# Shaping a minibinder against a DUF1146 domain-containing protein

How does a binder grip a helical surface that is mostly oily and aromatic, yet interrupted by polar and charged side chains? That is the problem posed by this site on a DUF1146 domain-containing protein from Enterococcaceae.

Target sequence: MSVFGVDALVRIMSHFVFIYLTFWAINSLRLDILFKKGIQYDRQIKLAYVFLSVAIGFQVSNFFLEVIFLVRNFFEGMIV

Starting minibinder, 88 residues: SEEERRREREEARREIEEDLEEALGVYKAFAEFLELYIKYGSAKGPGPIGELGAKVLGKILEIAVKILEKIMDAIYELHLKFVDAIYS

In silico complex, binder last:
């Protein structure tokens, strides 16, 4: 039986790490070049980056975790 | 002035490099944590089947680390091109 708290910790850490990395990537791509610069929209643009980062990072994290847990569970089911 | 513009460009490039190093540090720390989890958590089963599962997961993690590092390096280089264009 796996330790429930450790599995939850791995899941939480994965979500935040991938959300952070996604936010870093979006900021690095400078998508603000696509927006008009004559108006003060910086706060609104950063909020959009945060929401986009959460959406994308959450999905990437779920895929990564699913791979790990499926492989682990497959081999745990084979243990005699 | 031209010197001030050069100074601002160098500062921006330095900040971008620091951001990359921080992001790589976070990613590598997470990867190290996962290696321990795989070695001591998921593969603690008896015999060769448990060890095979840990080896498979370790190989997957190794490949994922290499792929993500290449992606982050590409993003870093693209970011530098944007900075050069802005401060040119």
């Amino acid at each position: 039986m796996s330790v429930f708290g450790v599995d939850a910790l791995v899941r939480i850490m994965s979500h935040f790490v991938f959300i952070y990395l996604t936010f870093w990537a979006i900021n690095s791509l400078r998508l603000d070049i696509l927006f008009k610069k004559g108006i003060q929209y910086d706060r609104q643009i950063k909020l959009a980056y945060v929401f986009l980062s959460v959406a994308i990072g959450f999905q990437v994290s779920n895929f990564f975790l699913e791979v790990i847990f499926l492989v682990r569970n497959f081999f745990e089911g084979m243990i005699v | 002035s031209e010197e001030e513009r050069r100074r601002e460009r160098e500062e921006a490039r330095r900040e971008i490099e620091e951001d990359l190093e921080e992001a790589l540090g976070v990613y590598k720390a997470f990867a190290e944590f996962l290696e321990l989890y795989i070695k001591y958590g998921s593969a603690k089963g008896p015999g060769p089947i448990g060890e095979l599962g840990a080896k498979v997961l370790g190989k997957i993690l190794e490949i994922a680390v290499k792929i993500l590092e290449k992606i982050m390096d590409a993003i870093y280089e693209l970011h530098l091109k944007f900075v050069d264009a802005i401060y040119s």

All structures and outcomes here come from computed predictions of the interface, not from measurements. Each candidate is made from the best design so far, called the reference, and compared with it.

## L78→R

Q: Binder L78, in helix 2, rests against target L29. What happens with arginine there?

A: Predicted affinity decreases sharply, and no reliable binding pose emerges. A charge probably sits poorly beside the oily L29. The starting design remains the reference.

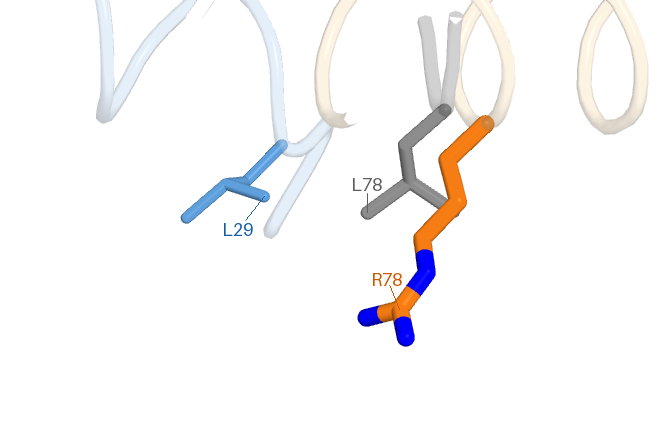
L78→R is overlaid on the earlier pose near target L29, with the old side chain gray, the new one orange and the target blue. In every panel, a dashed line is a polar contact in that particular model; some don't hold up in repeat predictions, and the text doesn't count them.

## L20→Y and F82→I

Q: Binder L20, in helix 1, touches target W24, while F82, in helix 2, meets target L29, R30 and I33. How do tyrosine and isoleucine compare?

A: This candidate far outperforms in silico and becomes the reference. Binder Y20 still meets W24, perhaps benefiting from pairing aromatic rings. I82 keeps L29 and R30 but not I33, and binder L78 leaves L29. Either change could be responsible for the gain.

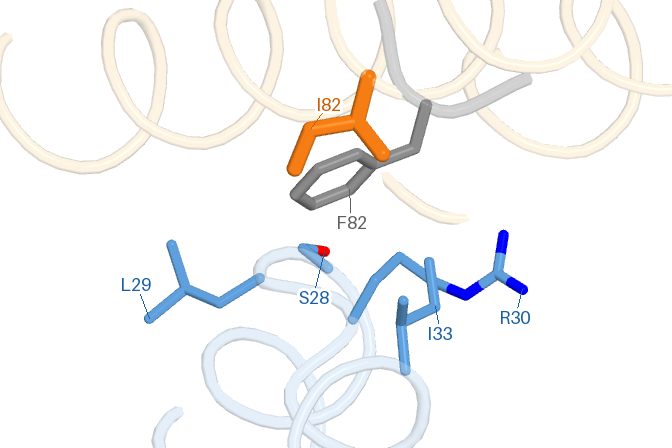
F82→I is shown with target S28, L29, R30 and I33.

## M72→Y

Q: Binder M72, in helix 2, also lies against target W24. What does tyrosine do here?

A: The change is computed to be strongly unfavorable, leaving the pose uncertain. A rigid ring may not fit where flexible methionine can bend around the tryptophan. M72 stays.

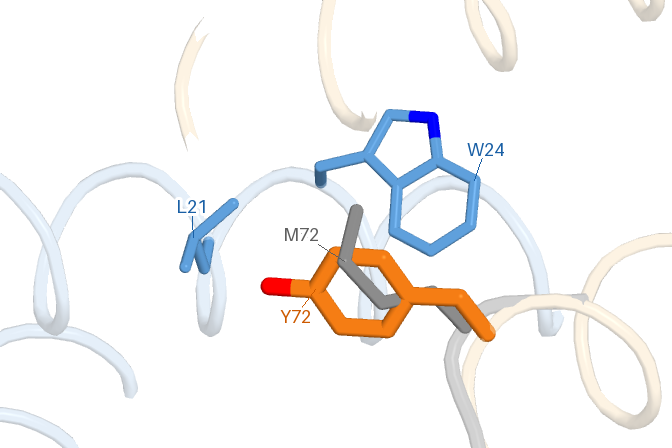
M72→Y appears beside target L21 and W24.

## V56→F and I60→V

Q: In helix 2, binder V56 contacts target F75, and I60 grazes target V71. What if the first grows and the second shrinks?

A: Predicted affinity is about the same, so neither is kept. F56 reaches both V71 and F75, while V60 has no lasting contact. The effects may cancel, or both may be small.

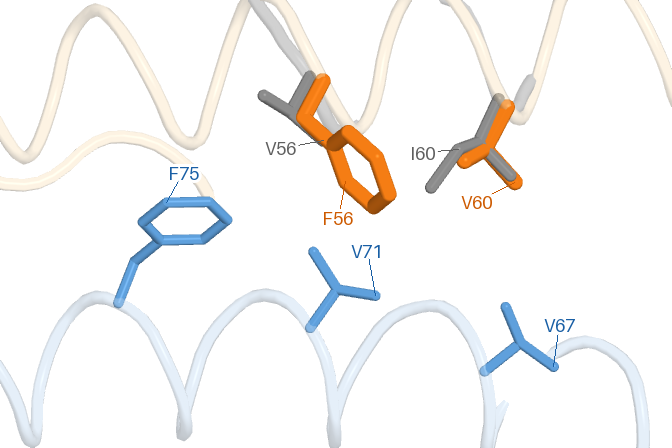
V56→F and I60→V are drawn with target V67, V71 and F75.

## A23→F and V83→L

Q: Binder A23, in helix 1, sits against target Y20 and W24, and V83, in helix 2, brushes target R30. How does enlarging both fare?

A: The pair underperforms badly in silico, with no dependable pose, and is dropped. Phenylalanine plausibly crowds the two target rings, although L83 may contribute.

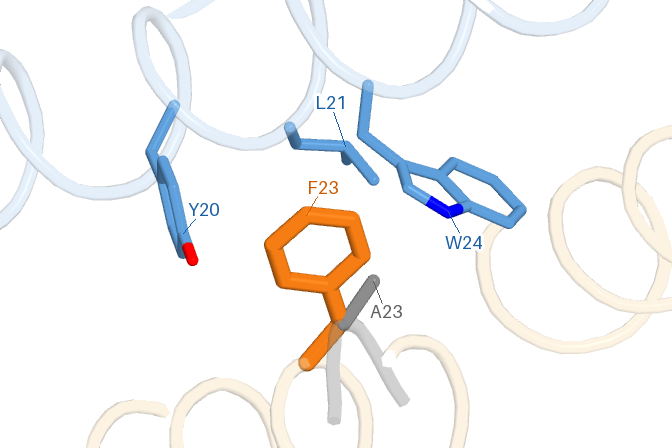
A23→F is shown with target Y20, L21 and W24.

## F30→P and L34→F

Q: In helix 1, binder F30 spans target M13, S14, V17 and F64, and L34 also touches F64. What follows from proline and phenylalanine?

A: Predicted affinity decreases steeply, and the binder cannot be placed with confidence. Proline removes a broad ring and likely disturbs the helix, though its effect is not separated from that of F34. The reference stands.

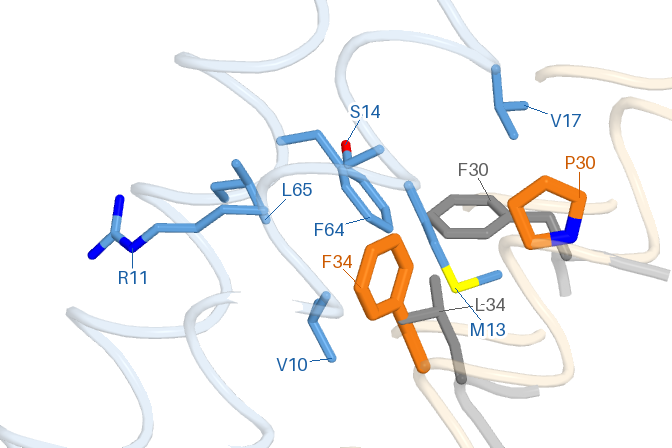
F30→P and L34→F are overlaid on the earlier pose near target M13, S14, V17 and F64.

## S42→A and H79→Q

Q: Binder S42, in helix 1, hydrogen-bonds to target D7 and has a backbone hydrogen bond with target R72. H79, in helix 2, meets target S28 and R30. How does replacing both turn out?

A: The combination is computed to be unfavorable and is set aside. A42 has no stable contact, while Q79 touches S28 and hydrogen-bonds to the target W24 backbone. Binder P46 gains target I79, but binder I49 and I82 lose target F75 and R30, respectively. The losses may outweigh the new bond.

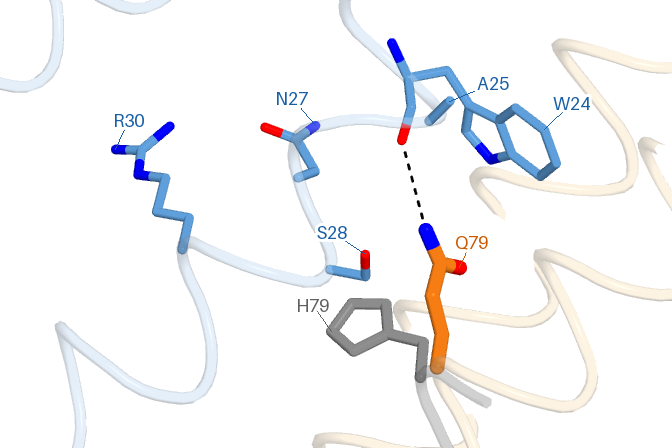
H79→Q appears with target W24, A25, N27, S28 and R30.

## V56→A

Q: Binder V56 leans on target F75. What does trimming it to alanine do?

A: The candidate roughly ties in silico, and valine stays. A56 still reaches F75, suggesting that bulk matters little here. Elsewhere, binder S42 loses its hydrogen bond to target D7 without evident cost.

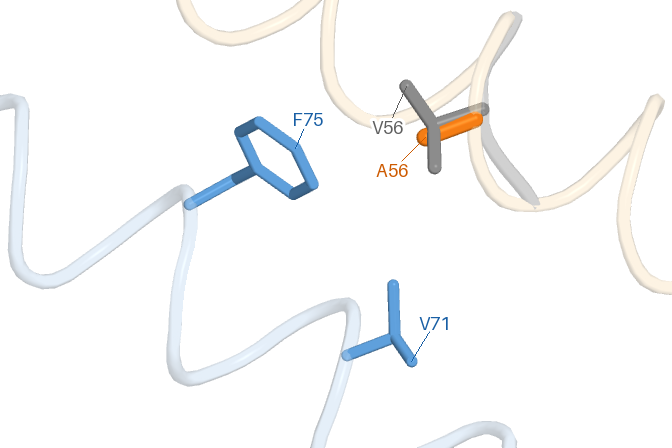
V56→A is drawn beside target V71 and F75.

## K28→R and H79→Q

Q: Binder K28, in helix 1, has no regular target partner, whereas H79 touches target S28 and R30. What comes of arginine and glutamine?

A: Predicted affinity decreases, and neither is adopted. Binder R28 finds no partner either, and Q79 keeps only S28. Both candidates carrying Q79 lose this position's contact with R30, which points toward a role for histidine without isolating it.

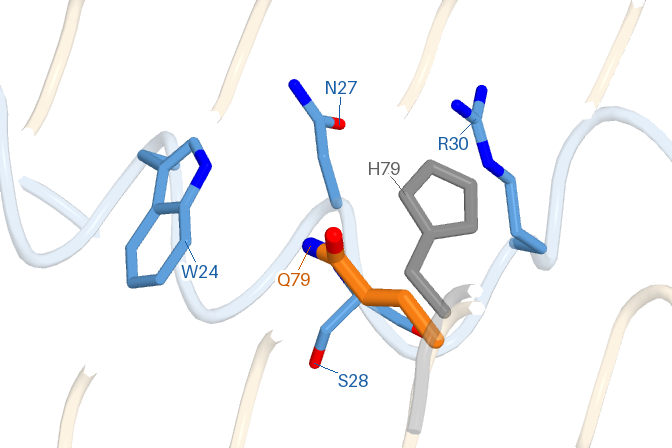
H79→Q is shown with target W24, N27, S28 and R30.

## D19→M and Y37→K

Q: In helix 1, binder D19 skims target W24, while Y37 covers target V6 and V10 and hydrogen-bonds to D7 and R72. How do methionine and lysine perform?

A: They underperform by a wide margin in silico, yield no trustworthy pose and are discarded. Lysine's charge may be unwelcome near R72 and the valines, but M19 could share the blame.

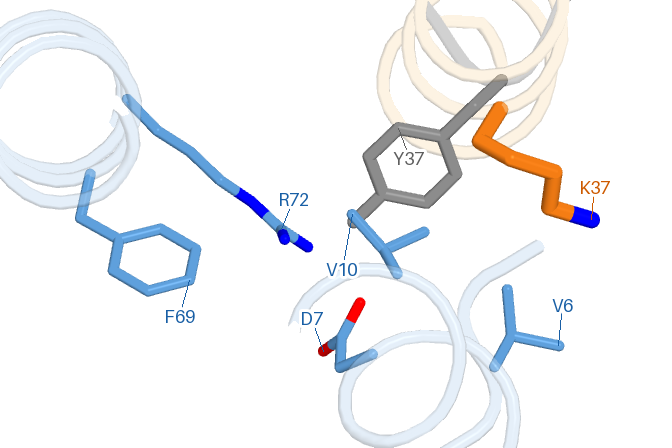
Y37→K appears among target V6, D7, V10, F69 and R72.

## E22→I and V56→P

Q: Binder E22, in helix 1, lightly touches target Y20, and V56 meets target F75. What is the effect of isoleucine and proline?

A: Together they are computed to be unfavorable, so the reference holds. Both positions keep their contacts, but others shift. Binder I49 and L52 lose F75, and S42 loses its bond to target D7, while L52, L68 and L78 gain target I79, F18 and L29, respectively. Proline may be distorting helix 2.

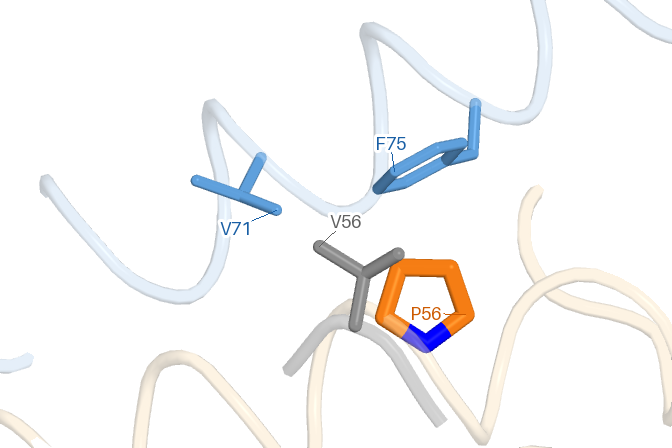
V56→P is drawn with target V71 and F75.

## Y37→F and M72→E

Q: Binder Y37 contacts target V6 and V10 and hydrogen-bonds to D7 and R72, while M72 adjoins target W24. What if one loses its hydroxyl and the other becomes acidic?

A: A large decrease in predicted affinity follows, with no convincing pose, and both are rejected. Burying glutamate against W24 is a likely cause, though the missing hydroxyl could also matter.

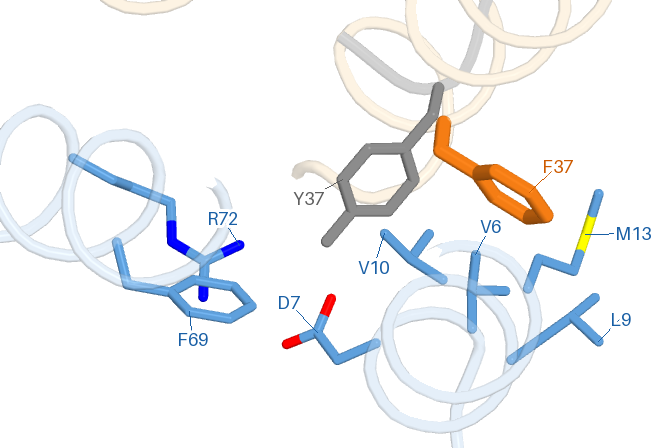
Y37→F is overlaid on the earlier pose near target V6, D7, V10 and R72.

## Y37→N

Q: What if asparagine alone replaces binder Y37, the partner of target V6, D7, V10 and R72?

A: The change is computed to be roughly neutral, and tyrosine is retained. N37 only grazes V10, while binder L57 gains R72. The contacts do not explain this tolerance well, but the tyrosine's hydrogen bonds appear dispensable.

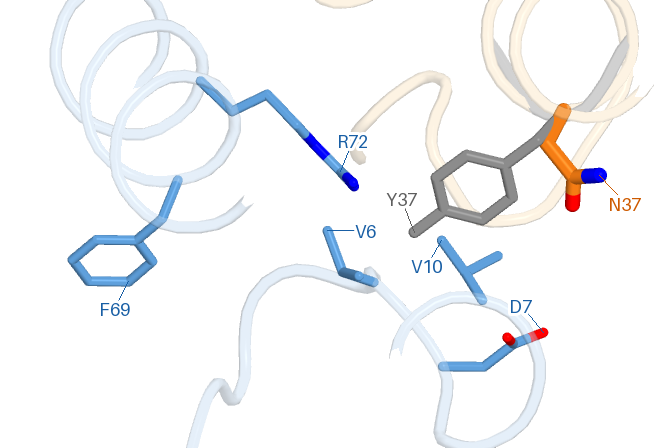
Y37→N is shown with target V6, D7, V10, F69 and R72.

## A23→N

Q: Binder A23 nestles against target Y20 and W24. How does asparagine fare in its place?

A: It underperforms in silico, so alanine stays. N23 touches both rings and hydrogen-bonds to target Y20, and binder D19 bonds to W24, but binder V26 loses target Y20. The new bonds probably do not repay fitting a larger, polar group into this space.

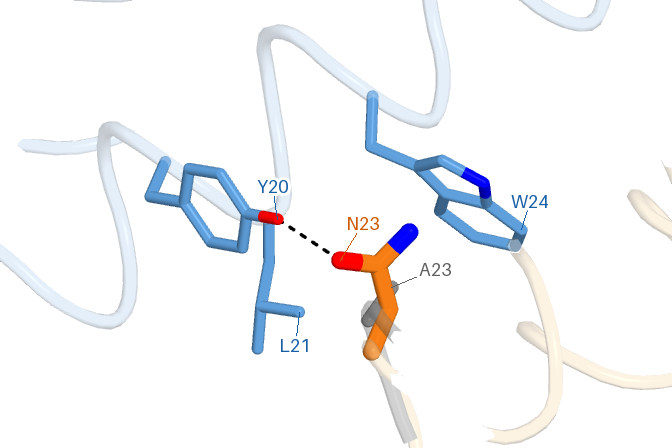
A23→N appears beside target Y20, L21 and W24.

## G41→D and G53→Q

Q: Binder G41, in helix 1, has no persistent contact, and G53, in helix 2, just reaches target F75. What happens when both acquire side chains?

A: Predicted affinity increases, making this the reference. D41 forms a salt bridge with target R72, despite the like charge of target D7 nearby, and Q53 lies against R72 and F75. Binder Y37, K44 and P46 gain target F69, V3 and I79, respectively, while S42 loses its bond to D7. Engaging R72 may help, as may replacing flexible glycines in helices, but neither change is tested alone.

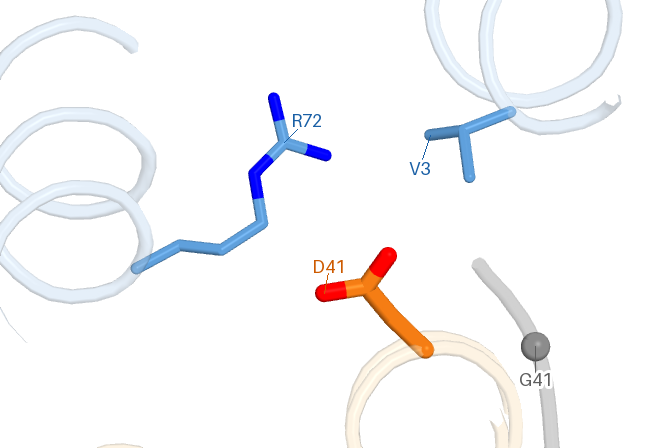
G41→D is drawn with target V3 and R72.

## G45→L

Q: Binder G45, in the loop between the helices, makes no consistent target contact. What does leucine do there?

A: The change is computed to be favorable and joins the reference. L45 settles against target E76 and I79, probably extending the buried surface to a patch that glycine cannot cover.

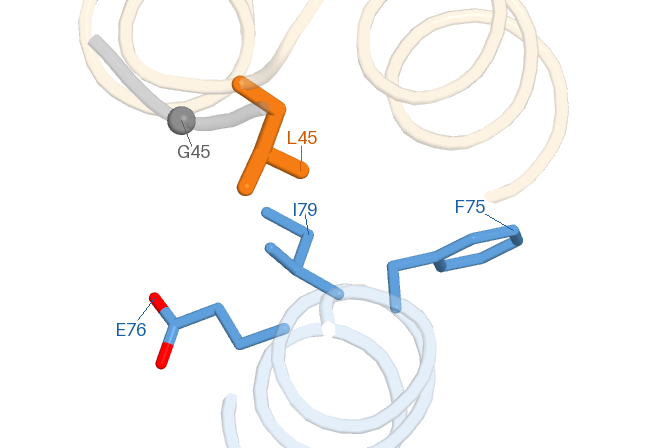
G45→L is shown with target F75, E76 and I79.

## A23→K and L57→F

Q: Binder A23 touches target Y20 and W24, and L57, in helix 2, meets target I68 and V71. How do lysine and phenylalanine compare?

A: This candidate underperforms in silico and is not kept. Both positions retain their partners, with K23 adding a hydrogen bond to target Y20 and F57 reaching target R72. Binder D19 bonds to W24, but V26, Q53 and M72 lose target V17, R72 and L21, respectively. Added bulk at either site may displace neighboring contacts.

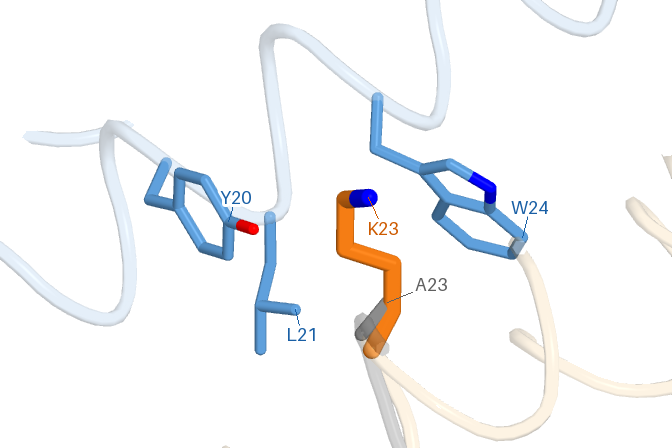
A23→K appears with target Y20, L21 and W24.

## Q53→M and I60→K

Q: Binder Q53 lies along target R72 and F75, and I60 now rests on target V67. What results from methionine and lysine?

A: Predicted affinity decreases, leaving the reference in place. M53 keeps both partners, while K60 only brushes target V67 and V71. A charge beside these valines is a plausible cause, though M53 may contribute.

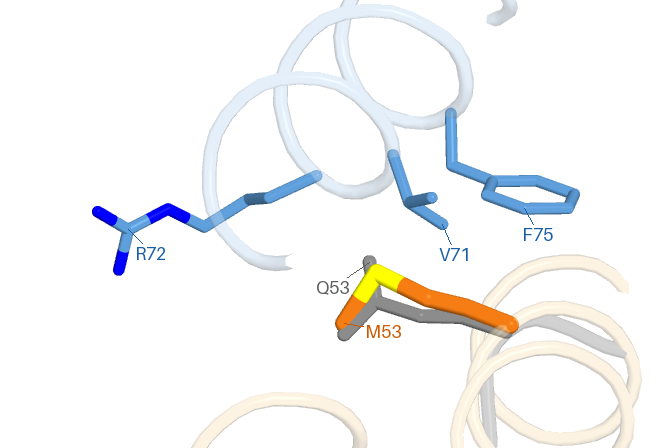
Q53→M is drawn beside target V71, R72 and F75.

## The resulting design and the target's preferences

The best design overall carries L20→Y, G41→D, G45→L, G53→Q and F82→I. It far outperforms the start in silico, and its interface is predicted with confidence.

Final sequence: SEEERRREREEARREIEEDYEEALGVYKAFAEFLELYIKYDSAKLPGPIGELQAKVLGKILEIAVKILEKIMDAIYELHLKIVDAIYS

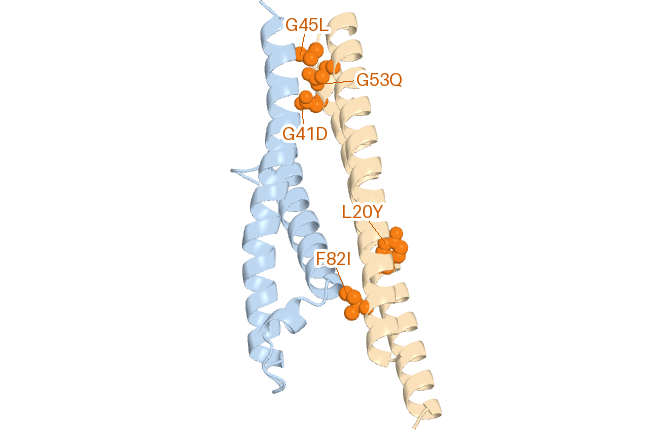
The whole final complex shows the target in pale blue and the binder in pale orange, with side chains that differ from the start as orange spheres.

The predictions favor a long, largely nonpolar face built from both binder helices. On helix 1, aromatic F30 and F33 and aliphatic V26 and L34 cover the target around V10, M13, V17 and F64. On helix 2, nonpolar L57 and I60 meet target V67, I68 and V71. Target W24 is best surrounded by an aromatic at binder position 20, a small alanine at 23 and a flexible methionine at 72.

Toward the edges, the predictions favor acidic D41 together with Q53 at target R72, a loop leucine at 45 against target E76 and I79, and binder H79 and I82 beside target R30. The support for binder Y20 with I82, and for D41 with Q53, applies to each pair. Position 56 tolerates alanine, and 37 tolerates asparagine.

The computed outcomes argue against enlarging A23, placing a ring at 72, putting proline within the helices, or setting charges against nonpolar patches, although several of these warnings rest on paired changes. An extra hydrogen bond does not by itself ensure higher predicted affinity.